# Fitting an antibody around a loop tyrosine

A tyrosine on a loop of the YdhG-like domain-containing protein from the Terrabacteria group sits where both chains of a designed antibody Fv meet it. Every structure and binding verdict here comes from computation, and none from experiment.

Target: MPAQKKLSTVDEYIQSFPKEVQNALGKIRRTLHKAVPGAVETISYGIPCLKVDSRYLVYFAGWKNHISLYPIPSGTPAYRKKIADYVAGKGTLKFPLTESIPLDIVEDTVKLLLKDKKGALY

Starting antibody: VH: QVQLVQSGAEVKKPGASVKVSCRASGYTFTIYAIHWVRQAPGQGLEWMGWSDPNNGETNYTQKFQGRVTLTTDTSINTAYMELSRLRPDDTAVYYCARLFYGETLTFTFDPWGQGTLVTVSS VL: QSVLTQPPSASGSPGQSVTISCTGTSNVIGSPAGISWYQHHPGKAPKLMIYEDSKRPSGVPDRFSGSKSGNTASLTVSGLQAEDEADYYCNSEPSDHIWVFGGGTKLTVL

The predicted pose of the binder on its target:
Amino acid sequence: MPAQKKLSTVDEYIQSFPKEVQNALGKIRRTLHKAVPGAVETISYGIPCLKVDSRYLVYFAGWKNHISLYPIPSGTPAYRKKIADYVAGKGTLKFPLTESIPLDIVEDTVKLLLKDKKGALY
Amino acid sequence: QVQLVQSGAEVKKPGASVKVSCRASGYTFTIYAIHWVRQAPGQGLEWMGWSDPNNGETNYTQKFQGRVTLTTDTSINTAYMELSRLRPDDTAVYYCARLFYGETLTFTFDPWGQGTLVTVSS
Amino acid sequence: QSVLTQPPSASGSPGQSVTISCTGTSNVIGSPAGISWYQHHPGKAPKLMIYEDSKRPSGVPDRFSGSKSGNTASLTVSGLQAEDEADYYCNSEPSDHIWVFGGGTKLTVL
């Protein structure tokens, strides 16, 4: 007998939101998968996460008025300038739903996360 | 009101097992992982591991590998820590804690259970 | 032996300020989620005092403050009161899904 609804998959997580948020999450999801072929989806910390080689690589989440992406990688001064208006807290990129989601930033972020790991992957 | 309520104190002999329960209320149980932390007499807090009620994933320190089993039952909003092959130096107060995170994914242990004293003596 | 090093004890008189240090490597102290601090009175559950290096949860008095410089995080307790006598632990997530507490500091109010 269920005590509460489980959100065990990224599909279930996304479907729990209003349509506008679903569409935004879908754009993020597709962009991340395109940038990281072979990534595996999971729910971690209660939110969508992509894993590669058992490594928790990138998280994204829906909120009432924005989408978030975690964590912020190390990057060049150019990248840091590019993301400056979206930084929230110490490790969060926050994309307002009132604006187009900057999918180029999403792509750049996950590619940097692939490189920017404590200790090199290779 | 968000709270974690743990099962009562246990007295065990060396070689036995103990299973401590941690019942959650006041929030959606499947969103946040439950962590286990212990404190032996005269010692500091020692992080043991976590279980994710959303998907059943677990992680724990190498020290407890092979002896600890962390589980959840989402039908009754309860997490369990089972520690087997008990030794006298497993005598400790065992705490459960919710790993809370908000929009910026800032991780805090809040709330904590009241603690469960497990005494292992011959 | 913890990867977060705290002094085992600290003390001060009522009304004074005490600072408790928490030192580690750059990845441990520089964890993206920041450093949290927990107060632990014997026989009670630990209580969150500081998160994200310097933020206070609702209900924690502003005489508790946190800071970070280099590879050292610090908890400062000003205007010491008898009730502040407790153990204090820093906490970090040094790698994916692994948490560590500092060794703890016993604060005595003289």

That residue is target Tyr45, initially surrounded by CDR-H3 and CDR-L3. Antibody residues are marked heavy or light and numbered sequentially along each chain. Each step mutates the parent sequence, meaning the best design so far, and is compared with it.

## Step 1: Light Asp96

With light Asp96→Ile in CDR-L3, computed binding goes up sharply. Aspartate lies against target Tyr56 and forms a salt bridge with Lys117. Isoleucine gives up the bridge but adds target Tyr59 and Pro71, a ring-lined patch that probably prefers a hydrophobic partner. The mutation is kept.

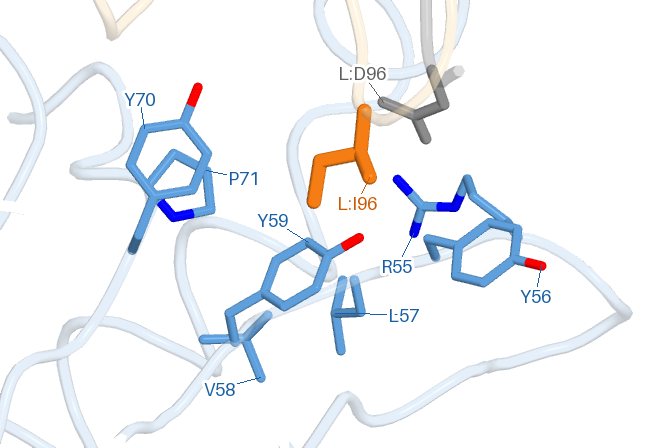
Light Asp96→Ile, with the old side chain gray, the new one orange, and target residues including Tyr56, Tyr59 and Pro71 blue. Dashes in these pictures mark polar contacts in a single prediction; the text counts only contacts that most of the models share.

## Step 2: CDR-H3, CDR-L1 and CDR-L3

Heavy Leu99→Ile with light Ala33→Phe, Pro94→Tyr and Ser95→Arg is expected to hurt, and is dropped. The phenylalanine reaches target Tyr70 and the arginine target Gly119, but the tyrosine only grazes target Tyr122, where proline sat snugly. Light Glu93 also loses its hydrogen bond to target Tyr70, perhaps through crowding.

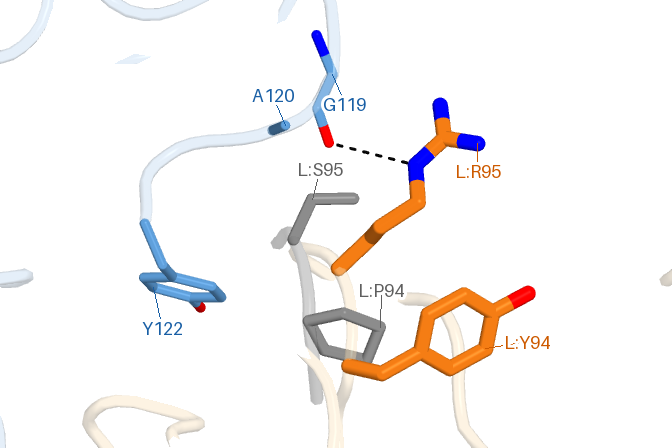
Light Ser95→Arg and Pro94→Tyr beside target Gly119, Ala120 and Tyr122.

## Step 3: Light Ala33 and Lys55

Light Ala33→Asn in CDR-L1 and Lys55→Ser in CDR-L2 are together expected to help, and both join the parent sequence. Asparagine, like alanine, only brushes target Tyr70, while faint contacts with target Gly89 and Lys90 disappear. These contacts do not explain the gain.

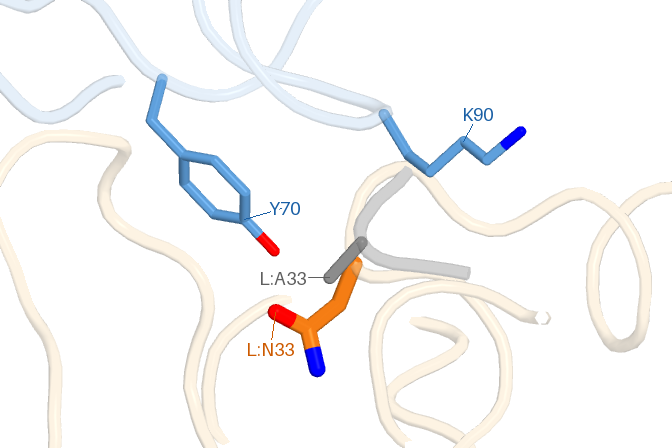
Light Ala33→Asn near target Tyr70 and Lys90.

## Step 4: Heavy Asn55

Computed binding holds about level with heavy Asn55→Gln in CDR-H2, so asparagine stays. Both amides hydrogen-bond to the backbone of target Ile43. The longer glutamine also rests against target Ser8 and Ile43, apparently adding little to that shared bond.

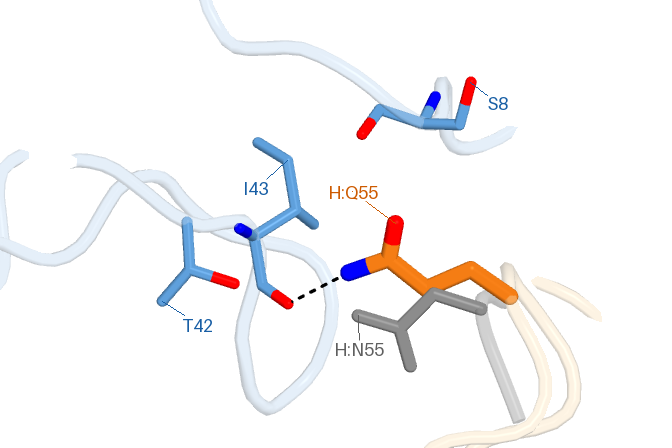
Heavy Asn55→Gln with target Ser8, Thr42 and Ile43.

## Step 5: CDR-L1 and CDR-L3

A variant with light Asn33→Glu, Gly34→Ala, Glu93→Leu and Pro94→Val is predicted to bind worse and is discarded. Leucine cannot make the hydrogen bond from light Glu93 to target Tyr70, and valine loses proline's contact with target Tyr122. The whole antibody also shifts, and CDR-H2 loses bonds to the target backbone, so the cause is hard to place.

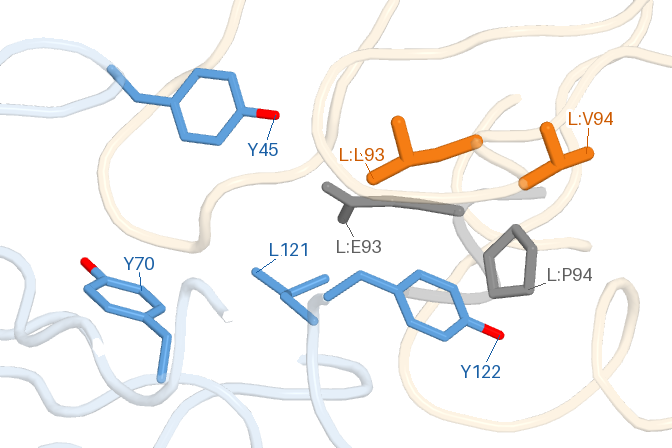
Light Glu93→Leu and Pro94→Val among target Tyr45, Tyr70, Leu121 and Tyr122.

## Step 6: Light Glu52 and Ile96

Light Glu52→Leu in CDR-L2 and Ile96→Leu in CDR-L3 leave computed binding about the same, and neither is adopted. Light Leu52 keeps target Lys90 but loses Gly89. Light Leu96 covers isoleucine's patch plus target Leu57 and Tyr70, suggesting that either aliphatic shape serves.

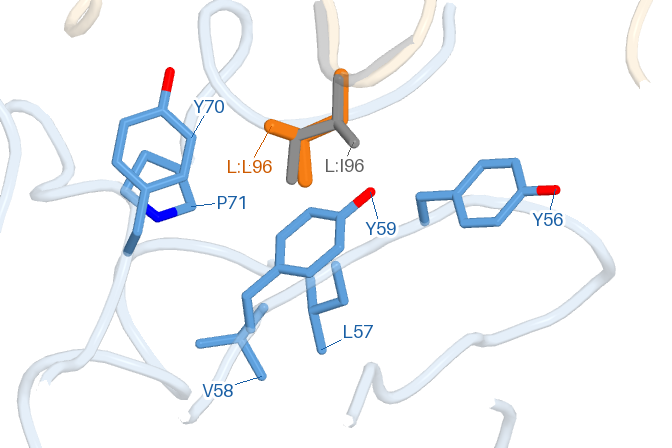
Light Ile96→Leu against target Tyr56, Leu57, Tyr59, Tyr70 and Pro71.

## Step 7: Heavy Gly102

Heavy Gly102→Lys in CDR-H3 makes little difference to predicted binding, so glycine remains. Both residues merely skim target Trp63. There seems to be room for a long, charged side chain, but no partner to reward it.

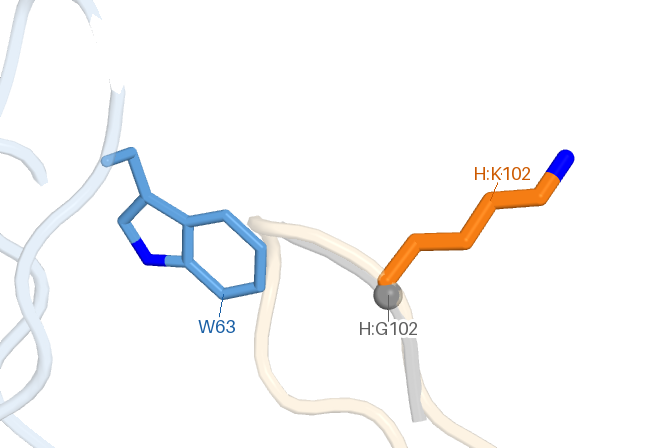
Heavy Gly102→Lys near target Trp63.

## Step 8: Heavy Asn55 and light His97

With heavy Asn55→Asp in CDR-H2 and light His97→Phe in CDR-L3, computed binding goes down steeply, and the pair is rejected. Aspartate, lacking asparagine's donor group, loses the bond to the backbone of target Ile43. Phenylalanine keeps ring contacts but forfeits histidine's hydrogen bonds to target Ser44, Tyr45 and Tyr59. Either loss could be responsible.

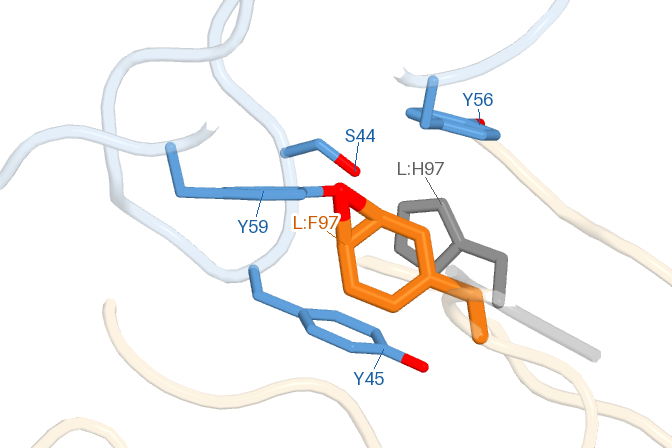
Light His97→Phe among target Ser44, Tyr45, Tyr56 and Tyr59.

## Step 9: CDR-H2, CDR-L2 and CDR-L3

Combining heavy Asn59→His with light Asp53→Gly, Ser95→Arg and Ile96→Tyr is expected to hurt, so the parent sequence stands. The tyrosine bonds to the backbone of target Leu57 but leaves Tyr59, and the arginine meets target Tyr122. Glycine removes a salt bridge to target Lys90, and light Glu93 loses its bond to target Tyr70. Those losses plausibly outweigh the additions.

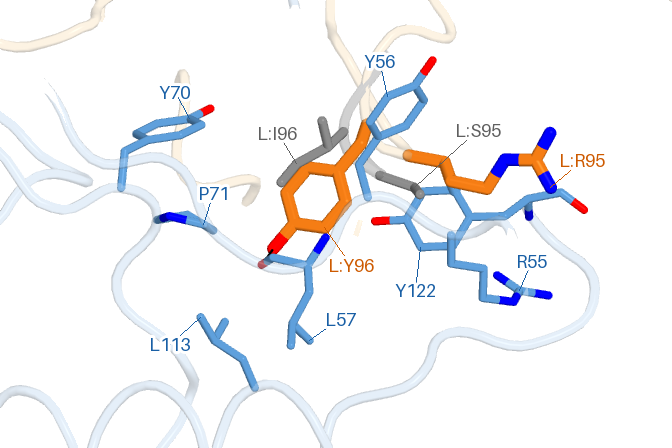
Light Ile96→Tyr and Ser95→Arg with target Tyr56, Leu57, Pro71 and Tyr122.

## Step 10: CDR-H3, CDR-L1 and CDR-L3

Heavy Thr104→Gly and Leu105→Ile, with light Val28→Glu and Ile98→Val, give a design predicted to bind far worse. None is kept. Backbone bonding to target Thr92 survives, but heavy position 105 loses target Ala61, and both light positions lose target Tyr122. Glycine may also loosen CDR-H3, since these modest contact changes hardly explain so large a drop.

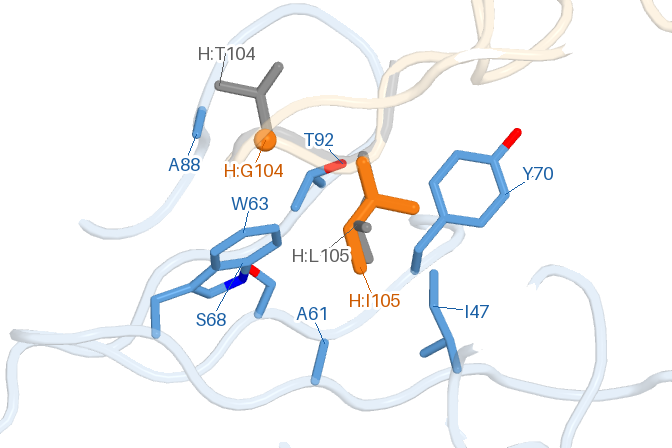
Heavy Leu105→Ile and Thr104→Gly beside target Ile47, Ala61, Ser68, Tyr70 and Thr92.

## Step 11: CDR-H2, CDR-L2 and CDR-L3

After heavy Asn59→Asp and light Glu52→Gln, Ile98→Asp and Val100→Ile, computed binding is essentially unchanged, and the set is left behind. Glutamine touches target Gly89 and Lys90 as glutamate does, so that charge looks dispensable. Light positions 98 and 100 let go of target Tyr122, possibly offset by a new salt bridge from heavy Glu57 to target Lys51.

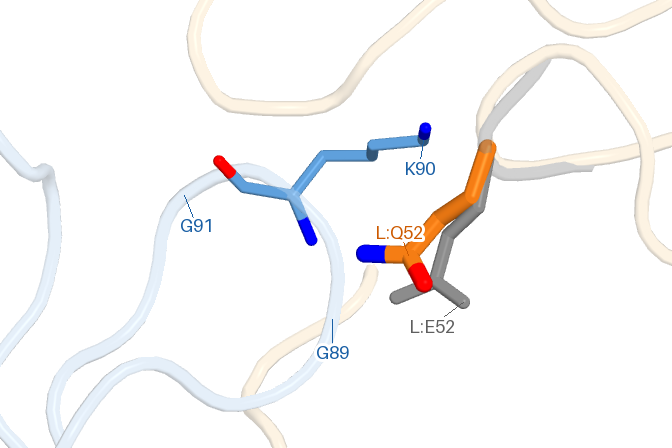
Light Glu52→Gln alongside target Gly89, Lys90 and Gly91.

## Step 12: Heavy Asn54 and Asn59

With heavy Asn54→Ser and Asn59→Leu in CDR-H2, computed binding goes up, and both are carried forward. Heavy Asn54 bonds to the backbone of target Leu7, whereas serine bonds to that of target Tyr45 and Gly46. The shorter side chain may help secure this central loop. Heavy position 59 has no lasting target contact either way, though it could contribute indirectly.

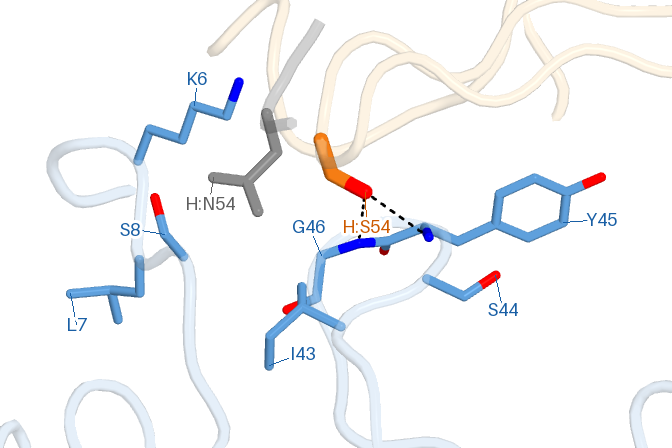
Heavy Asn54→Ser with target Leu7, Tyr45 and Gly46.

## Step 13: Across the light chain

Light Pro32→Thr, Gly34→Asn, Pro57→Ala and Ile98→Val yield a design predicted to bind better, which becomes the parent sequence. In CDR-L1, threonine trades proline's contacts with target Tyr70, Pro71 and Gly91 for Ile72, while asparagine reaches target Lys90. The CDR-L3 valine newly meets target Leu121, and the CDR-L2 alanine stays clear. Wider coverage of the site's rim may explain the joint gain.

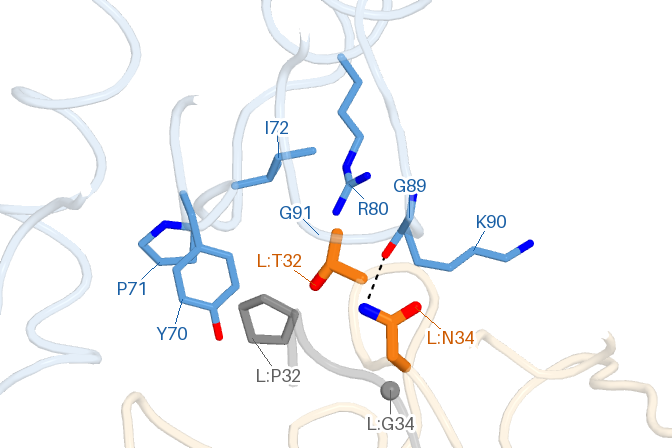
Light Pro32→Thr and Gly34→Asn near target Tyr70, Pro71, Ile72 and Lys90.

## Step 14: Heavy Asn55 and Tyr101

Heavy Asn55→Tyr and Tyr101→His are expected to hurt badly and are set aside. In CDR-H2, the new tyrosine lies along target Ser8, Thr42 and Ile43 without asparagine's backbone bond. In CDR-H3, histidine touches target Tyr45 but loses the bond to its backbone, along with contacts to target Ile47 and Trp63. It is probably too short to replace tyrosine.

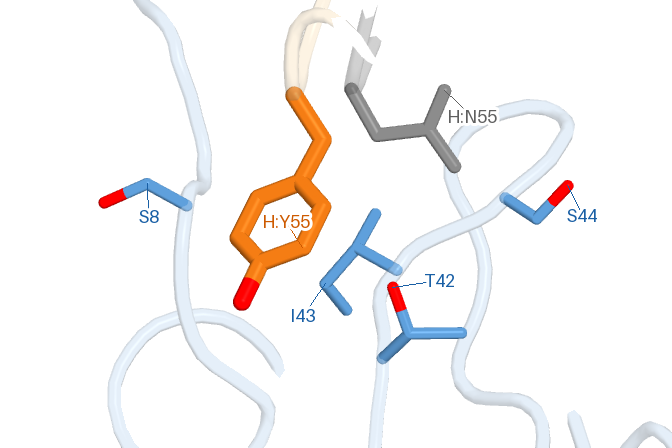
Heavy Asn55→Tyr beside target Ser8, Thr42 and Ile43.

## Step 15: Light Ser55 and Ser95

Light Ser55→Lys and Ser95→Ala barely move computed binding, so both serines stay. The restored CDR-L2 lysine finds no stable partner, and the CDR-L3 alanine grazes target Lys118, as serine does, plus Ala120 and Leu121. Both positions appear peripheral.

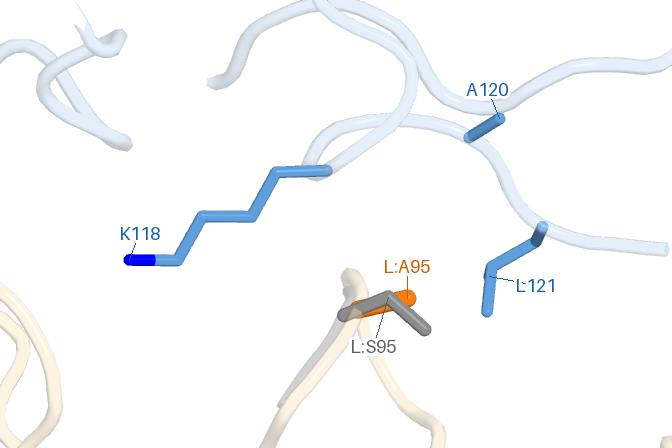
Light Ser95→Ala near target Lys118, Ala120 and Leu121.

## Step 16: Heavy Tyr101 and light Asn34

When heavy Tyr101→Phe is paired with light Asn34→Trp, computed binding goes down heavily, and neither is retained. The CDR-L1 tryptophan adds a bond to the backbone of target Lys90. The CDR-H3 phenylalanine, lacking a hydroxyl, loses the bond to the backbone of target Tyr45 and contact with Trp63. Heavy Trp50 and Ser54 also lose bonds to target Tyr45. The hydroxyl may organize this network, although tryptophan's bulk could also be responsible.

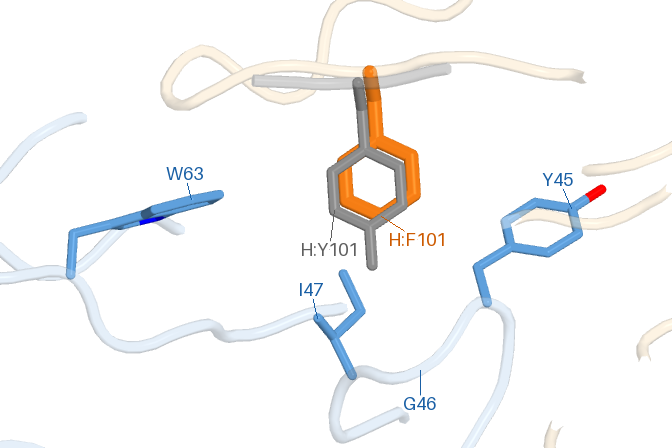
Heavy Tyr101→Phe with target Tyr45, Gly46, Ile47 and Trp63.

## Step 17: Heavy Trp50 and light Ser95

Heavy Trp50→Phe in CDR-H2 with light Ser95→Ala is predicted to bind about equally well and is not adopted. Phenylalanine gives up tryptophan's hydrogen bond to target Tyr45 and most of its packing, while alanine stays marginal. New contacts, including a bond from light Thr32 to target Lys118, may compensate.

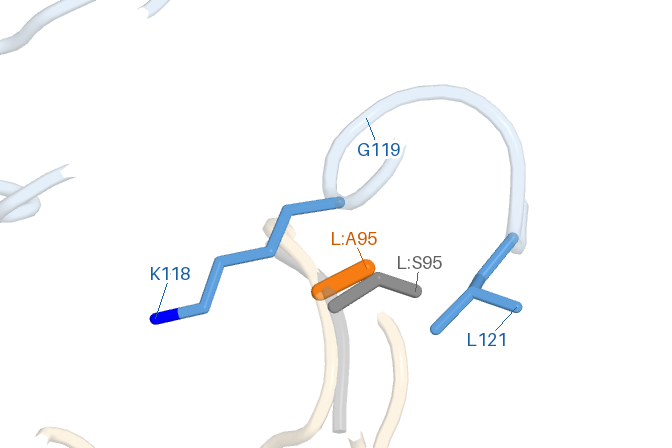
Light Ser95→Ala beside target Lys118, Gly119 and Leu121.

## The resulting antibody

The best design is the one from step 13, predicted to bind far better than the start, with a confidently modelled interface. It carries heavy Ser54 and Leu59, and light Thr32, Asn33, Asn34, Ser55, Ala57, Ile96 and Val98.

Final antibody: VH: QVQLVQSGAEVKKPGASVKVSCRASGYTFTIYAIHWVRQAPGQGLEWMGWSDPSNGETLYTQKFQGRVTLTTDTSINTAYMELSRLRPDDTAVYYCARLFYGETLTFTFDPWGQGTLVTVSS VL: QSVLTQPPSASGSPGQSVTISCTGTSNVIGSTNNISWYQHHPGKAPKLMIYEDSSRASGVPDRFSGSKSGNTASLTVSGLQAEDEADYYCNSEPSIHVWVFGGGTKLTVL

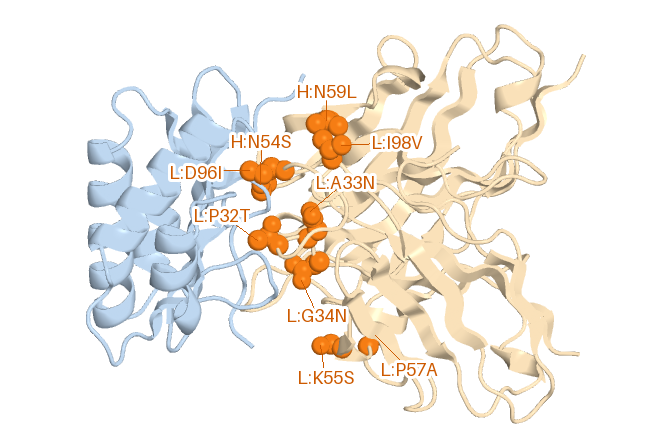
The final complex, with the target pale blue, the antibody pale orange and side chains that differ from the start as orange spheres.

## What this target wants

The clearest preference in the predictions is an aliphatic side chain at light position 96, facing target Tyr56 and Pro71. Isoleucine far outperforms aspartate, and leucine appears comparable to it.

Around target Tyr45, the predictions favor well-placed hydrogen bonds: an amide at heavy 55, tyrosine at heavy 101, histidine at light 97 and probably a small serine at heavy 54. Farther out, they favor keeping heavy Thr104 and Leu105 near target Thr92 and Ile47, light Glu93 at target Tyr70, and light Asp53 at target Lys90. Most of this is inferred from grouped mutations.

The predictions generally disfavor trading those polar partners for extra packing, though the bond from heavy Trp50 seems expendable. They also disfavor introducing several bulky residues at once into CDR-L1 and CDR-L3.